Biochemist: The target is a YdbL family protein from Photobacterium leiognathi: MALTLQQAKQQGLIGEANTGYVASVQSEPTAQVKQLVDDTNQKRKLGYQQISQQNNMSIEEVTALGRAKAKQKTLPGYYFQTKTGEWIKK

The starting minibinder is: DEEEEEEDEEDEEDEEKLVTLKLEALQRVARAKTPEEVEEIAEEYAAKVKNPKMKRSIKAFIRAFAGKPKDHLNAFLDFLFGIVDDEPEEELQ

Here is the predicted structure of the unmutated complex.
Amino acid sequence: MALTLQQAKQQGLIGEANTGYVASVQSEPTAQVKQLVDDTNQKRKLGYQQISQQNNMSIEEVTALGRAKAKQKTLPGYYFQTKTGEWIKK
Amino acid sequence: DEEEEEEDEEDEEDEEKLVTLKLEALQRVARAKTPEEVEEIAEEYAAKVKNPKMKRSIKAFIRAFAGKPKDHLNAFLDFLFGIVDDEPEEELQ
């Protein structure tokens, strides 16, 4: 594997979006970055769905909790997306 | 009949505050041993917000965990703590 999720985040290529998922910070991601985003989000979506079912919570509420936690855990120097869609380096 | 609030769109800060409080409350509820403790937590967290809609939301959220198996809540917390670092698993051999 040439590029890990941690490396992509460290390089500013991927960040925590305002959707509760990761996204490319750049408008034209490489195929490698796009694959990392898709793979990460597939796992995250399955997790949200499982938690929603187990706790009888809406997927929207679970995803909002995930979004807030992901922003909270974003390390200094890494990107997160504001509610207006702007990318900010923490 | 829901009482109308003069809040057409909450700023991300206010809504993020509510969700952050819910995250904190989950950890408190996971350690609660009685329904009475859960109710005390619900009232404690409701007092941390001013908006009546948000007070109702956080109380309902906390109360929903009264009497639920702790395994479900612990799985929820485990998921949240790991959410940022979902690396693709490397194939060995």

Structural biologist: All structures and binding effects here are computed, not measured.

Biochemist: The first trial changes the binder's V to T at position 19, F to K at 79 and P to F at 88. Would it bind weaker or stronger?

Structural biologist: Stronger, the prediction says, so it becomes the parent. On helix 4, K79 gives up phenylalanine's contacts with target G47 and Y48, but keeps I51 and hydrogen-bonds to Q50, plausibly suiting a polar edge. Loop residue 88 moves from target L36 to K43 and R44, and helix 1's T19 trades target A68 for A64. The pose shifts too, so no single mutation earns the credit.

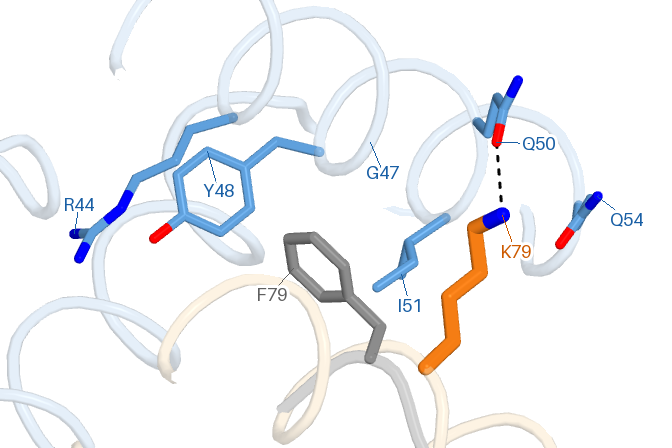
F to K at 79 near target Y48, Q50 and I51, with the old side chain gray, the new orange and target residues blue. The close-ups each come from a single predicted structure, whose polar contacts are dashed; a bond that most other predictions lack is treated as absent in the text.

Biochemist: Does binding get worse or better with F to W at 61, L to M at 80 and F to M at 88?

Structural biologist: Worse, as modelled. Helix 3's W61 loses target E61, M80 on helix 4 loses target Y48, and M88 leaves target K43 and R44 for Q6. Flexible methionines may fit these surfaces less snugly.

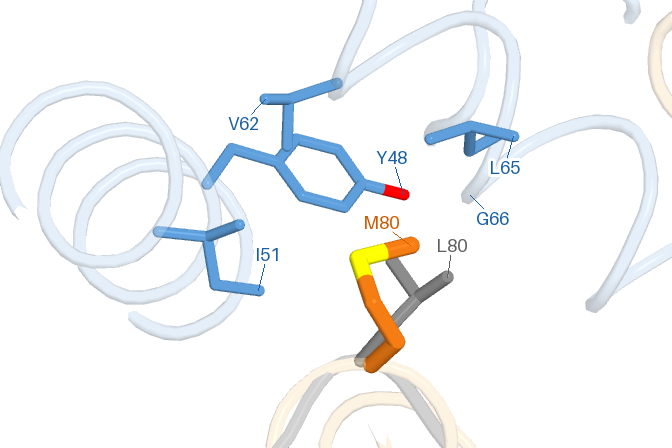
L to M at 80 among target Y48, I51 and L65.

Biochemist: Would K to N at 79, L to Y at 80 and V to Y at 84 mature affinity?

Structural biologist: No, predicted affinity erodes sharply, and the binder cannot be placed reliably. In the parent, L80 meets target Y48, I51 and L65, while V84 lies against target G66 and A70. Tyrosines may be too bulky there.

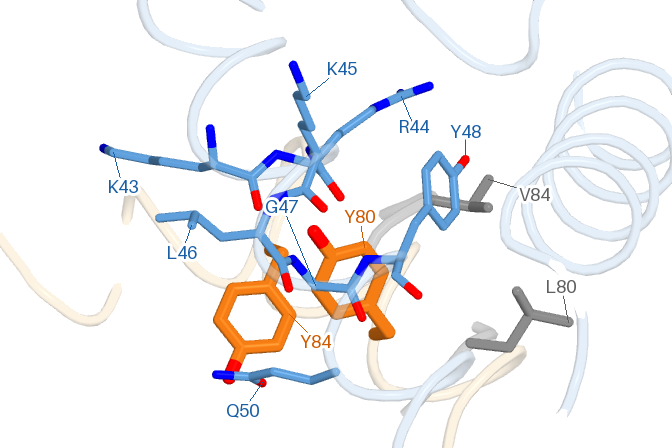
L to Y at 80 and V to Y at 84, overlaid on the parent's pose near target R44, G47 and Y48.

Biochemist: Is Q to E at 27 with F to D at 81 an upgrade?

Structural biologist: Yes, a predicted upgrade, and the new parent. Position 27 on helix 1 goes from no lasting contact to a salt bridge with target K69. Position 81 on helix 4 swaps a ring resting on target K69 for a salt bridge with K73. Both acids complement these lysines, which probably explains the gain.

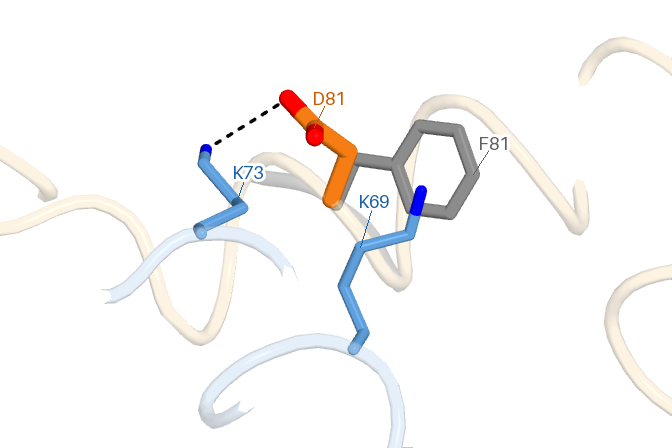
F to D at 81 beside target K69 and K73.

Biochemist: Do L to I at 23, F to Y at 61 and E to R at 87 help or hurt?

Structural biologist: Neither, by prediction, so the parent stays. I23 trades target A68 and K69 for L65, Y61 leaves target M57 and L65 to hydrogen-bond with E61, and R87 leans more on target Q6. Gains and losses may cancel.

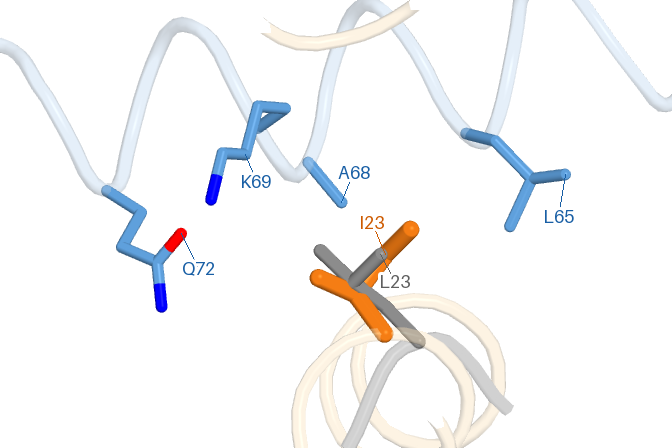
L to I at 23 near target L65, A68 and K69.

Biochemist: With T to I at 20, F to A at 76 and V to L at 84, is binding weaker or stronger?

Structural biologist: Much weaker, computationally. Position 20 still only grazes target A68, and L84 exchanges target R44 for K73. I suspect A76 most: the lost ring spans target I51, N55 and M57, whereas alanine reaches only I51.

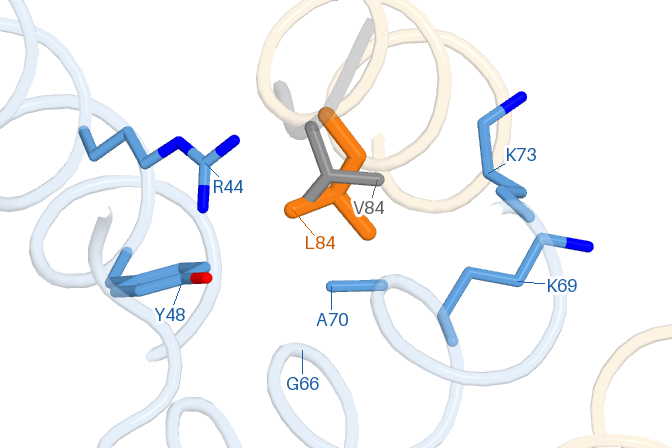
V to L at 84 among target R44, G66, A70 and K73.

Biochemist: Is binding worse or better with L to W at 80 and E to D at 87?

Structural biologist: Far worse in the model. W80 gains target Y48 and V62 but loses K69, while D87 loses a faint touch on target Q6. The large ring may disturb helix 4's seating despite its added contacts.

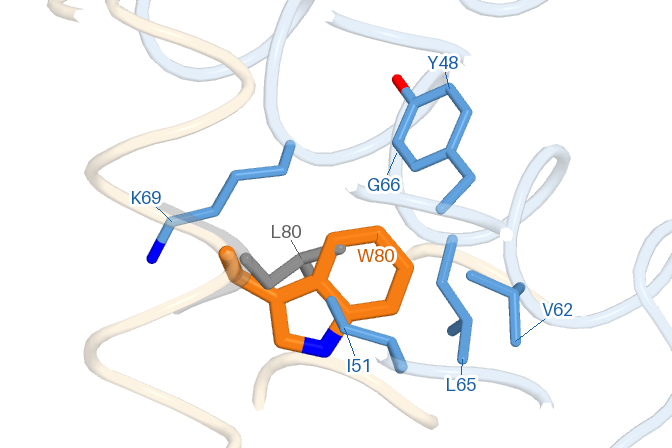
L to W at 80 among target Y48, V62, L65 and K69.

Biochemist: Are T to S at 19, F to Q at 61 and L to T at 92 affinity-maturing?

Structural biologist: Yes, predicted affinity improves, and all three pass into the parent. S19 keeps target A64 but loses L65, Q61 only brushes target M57 and L65, and T92 releases target K43. Those losses don't explain the gain. New contacts elsewhere might: binder E12 pairs with target K83, binder E27 hydrogen-bonds to target Q72, and binder F76 reaches target L65.

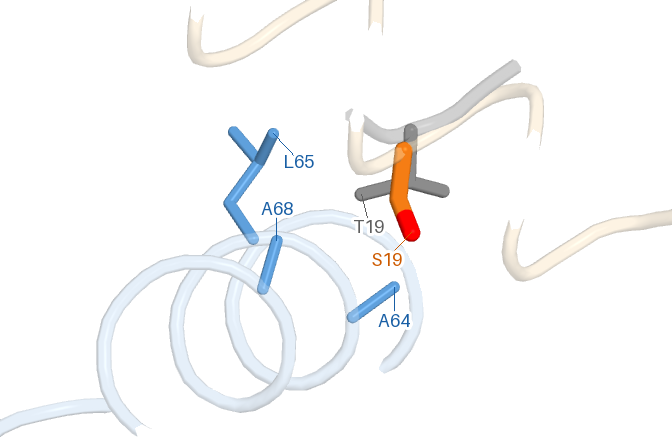
T to S at 19 near target A64, L65 and A68.

Biochemist: Is D to E at 8 with D to G at 86 an upgrade?

Structural biologist: No, a predicted downgrade. Position 8 has no lasting contact either way. In the loop after helix 4, G86 loses aspartate's salt bridge to target K9, which may outweigh removing a like charge near target E16. Binder E12 also loses target K83.

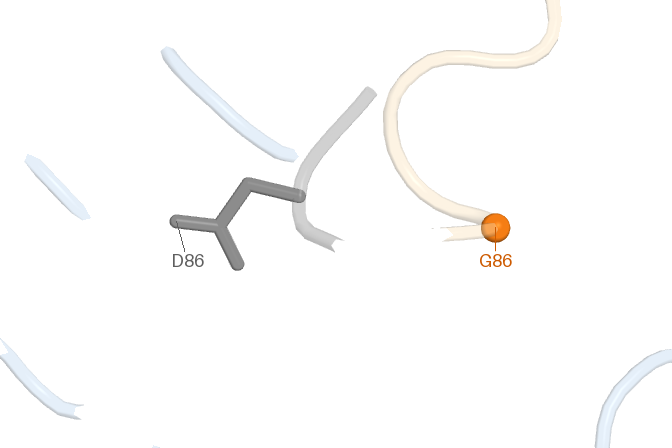
D to G at 86, with the parent overlaid on the new pose and no target residue close enough to draw.

Biochemist: Do T to W at 20, L to M at 23 and L to P at 80 help or hurt?

Structural biologist: They are predicted to hurt badly, leaving no trustworthy placement. Proline lacks a backbone NH and probably distorts helix 4 where L80 meets the target's hydrophobic patch. The helix 1 mutations, facing target A68, may contribute.

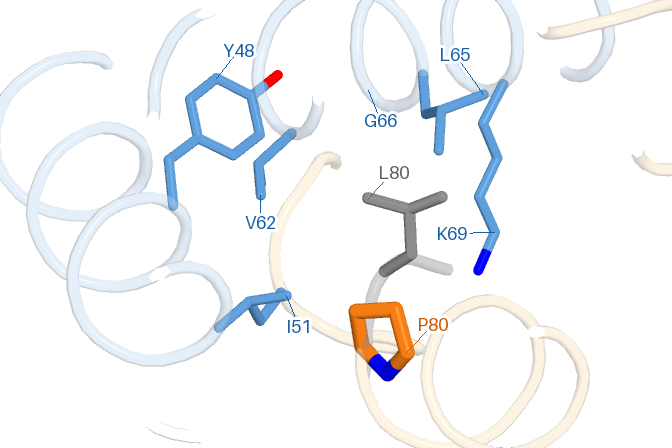
L to P at 80 near target Y48, I51 and L65.

Biochemist: Would F to L at 76, I to R at 83 and F to L at 88 bind weaker or stronger?

Structural biologist: Much weaker, the model suggests. L76 loses target M57 and L65, and L88 loses target K43. R83 hydrogen-bonds to target Q50 but abandons R44, Y48 and I51, apparently a poor exchange for isoleucine's nonpolar fit.

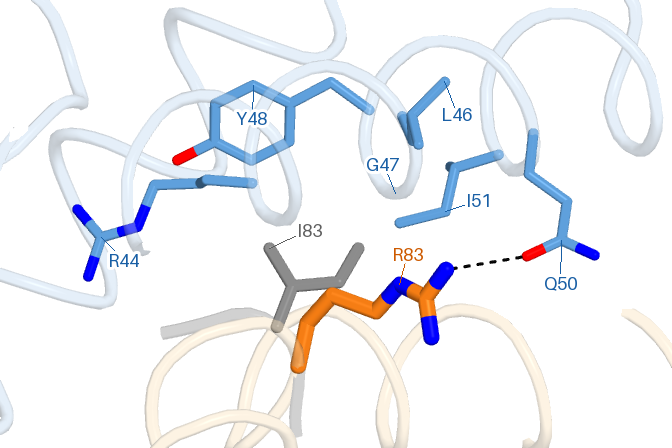
I to R at 83 near target R44, Y48, Q50 and I51.

Biochemist: Does binding get worse or better with E to S at 16, D to G at 85 and D to M at 86?

Structural biologist: Worse, by prediction. On helix 1, S16 replaces salt bridges to target R67 and K71 with a hydrogen bond to R67. G85 and M86 forfeit bridges to target K73 and K9. This basic surface seems to favor acids.

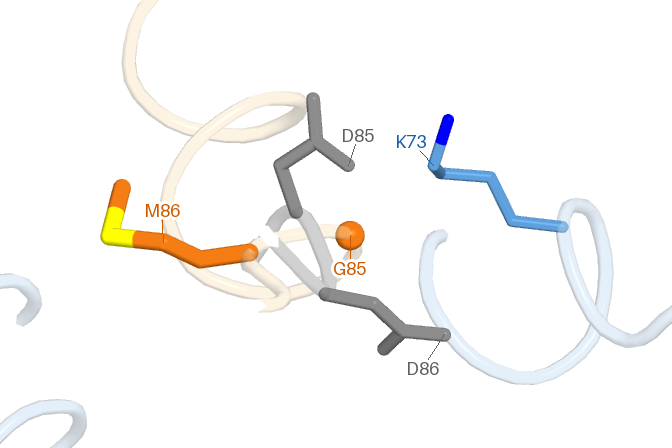
D to G at 85 and D to M at 86 near target K73, with the parent overlaid on the new pose.

Biochemist: Would E to Y at 27, D to I at 81 and V to Y at 84 mature affinity?

Structural biologist: No, computed affinity falls steeply. Y27 only hydrogen-bonds to target K69, and I81 cannot pair with target K69 or K73 as aspartate does. Y84 adds hydrogen bonds to target Y48 and G66, but may crowd binder L80, which loses target G66 and K69.

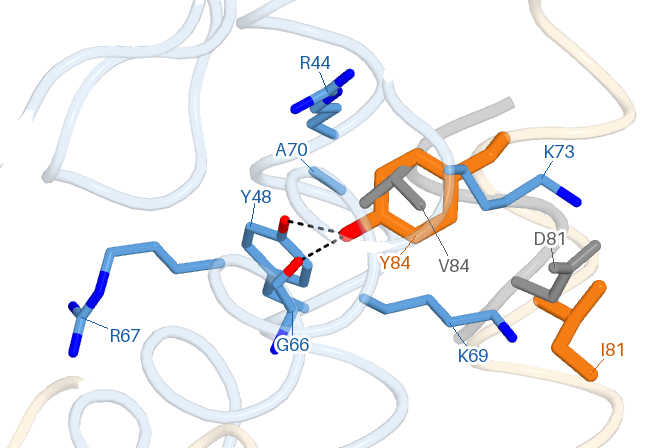
V to Y at 84 and D to I at 81 near target Y48, G66, K69 and K73.

Biochemist: Are D to Y at 81, I to Q at 83 and E to N at 90 an upgrade?

Structural biologist: No, a modelled downgrade. Y81 rests on target K69 without salt bridges, polar Q83 loses target I51, and N90 merely skims target Q6. Lost charge pairing and nonpolar contact probably both matter.

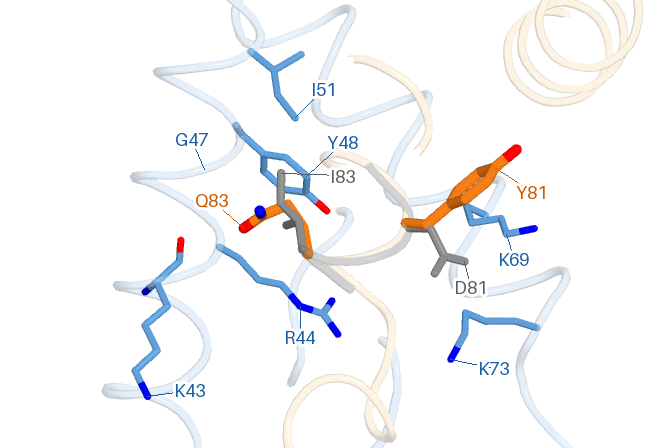
I to Q at 83 and D to Y at 81 near target Y48, I51, K69 and K73.

Biochemist: Do E to D at 16 and H to Q at 72 help or hurt?

Structural biologist: They hurt, in the prediction. D16 still pairs with target R67 and K71, but binder Q72 on helix 4 drops histidine's hydrogen bond to target N55. Binder E12 and E27 also lose target K83 and Q72, respectively, so the cause is uncertain.

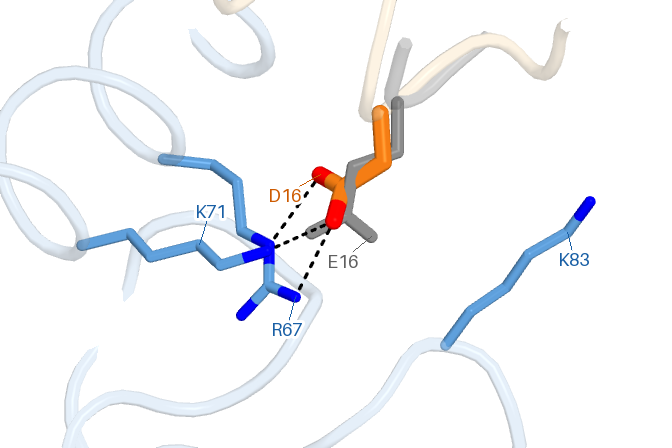
E to D at 16 near target R67, K71 and K83.

Biochemist: Is binding weaker or stronger with E to D at 16 and S to T at 19?

Structural biologist: Weaker, as computed. T19 regains target L65, but D16 now misses target K71, and binder E12 again loses target K83. Both D16 variants fare worse, hinting that glutamate's longer reach matters.

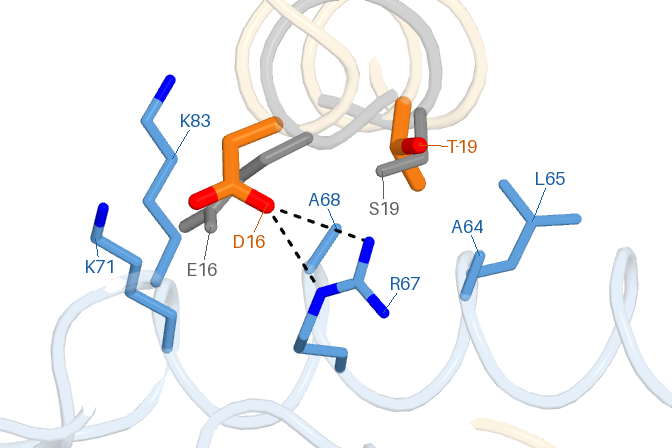
S to T at 19 and E to D at 16 near target A64, L65, R67 and K71.

Biochemist: Is it worse or better with Q to N at 61, F to A at 65 and D to N at 81?

Structural biologist: Worse, the model says. N61 hardly engages the target, and A65 on helix 3 loses target M57. N81 hydrogen-bonds to target K73 but forms no salt bridges, suggesting that charge matters beyond shape, though the other mutations cloud this.

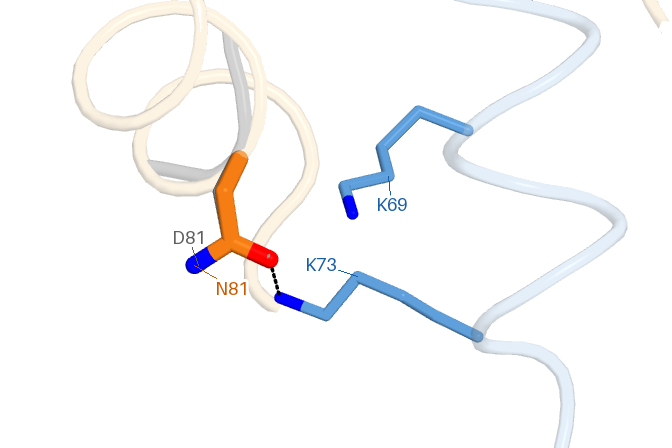
D to N at 81 beside target K69 and K73.

Biochemist: Which design is best overall, and what does this target want?

Structural biologist: The best comes from the eighth trial and is predicted to bind far better than the start: DEEEEEEDEEDEEDEEKLSTLKLEALERVARAKTPEEVEEIAEEYAAKVKNPKMKRSIKAQIRAFAGKPKDHLNAFLDKLDGIVDDEFEEETQ

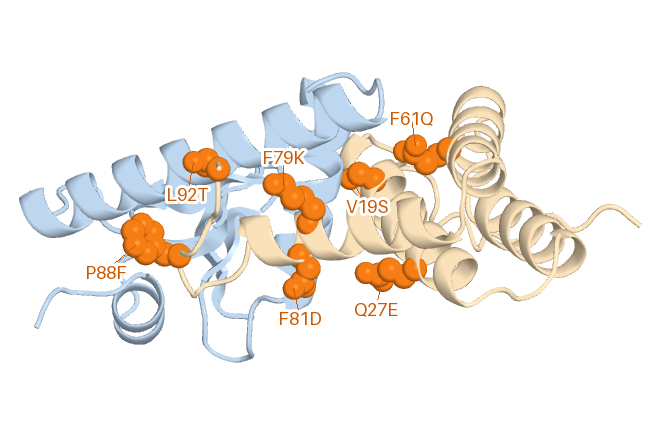
The whole final complex, with the target pale blue, the binder pale orange and side chains differing from the start as orange spheres.

Structural biologist: The predictions favor a nonpolar face on binder helix 4, with F76, L80, I83 and V84 covering the target around Y48, I51, M57, L65 and G66. At its edge, binder H72 and K79 hydrogen-bond to target N55 and Q50, while binder L23, F65 and F88 add packing. They also favor acids facing the target's basic residues: binder E16 for R67 and K71, E27 and D81 for K69, D81 and D85 for K73, and D86 for K9. Since these mutations come in groups, individual preferences remain inferences, but the predictions argue against shrinking F76, putting large rings at 80 or 84 or proline at 80, making 83 polar, and neutralizing those acids.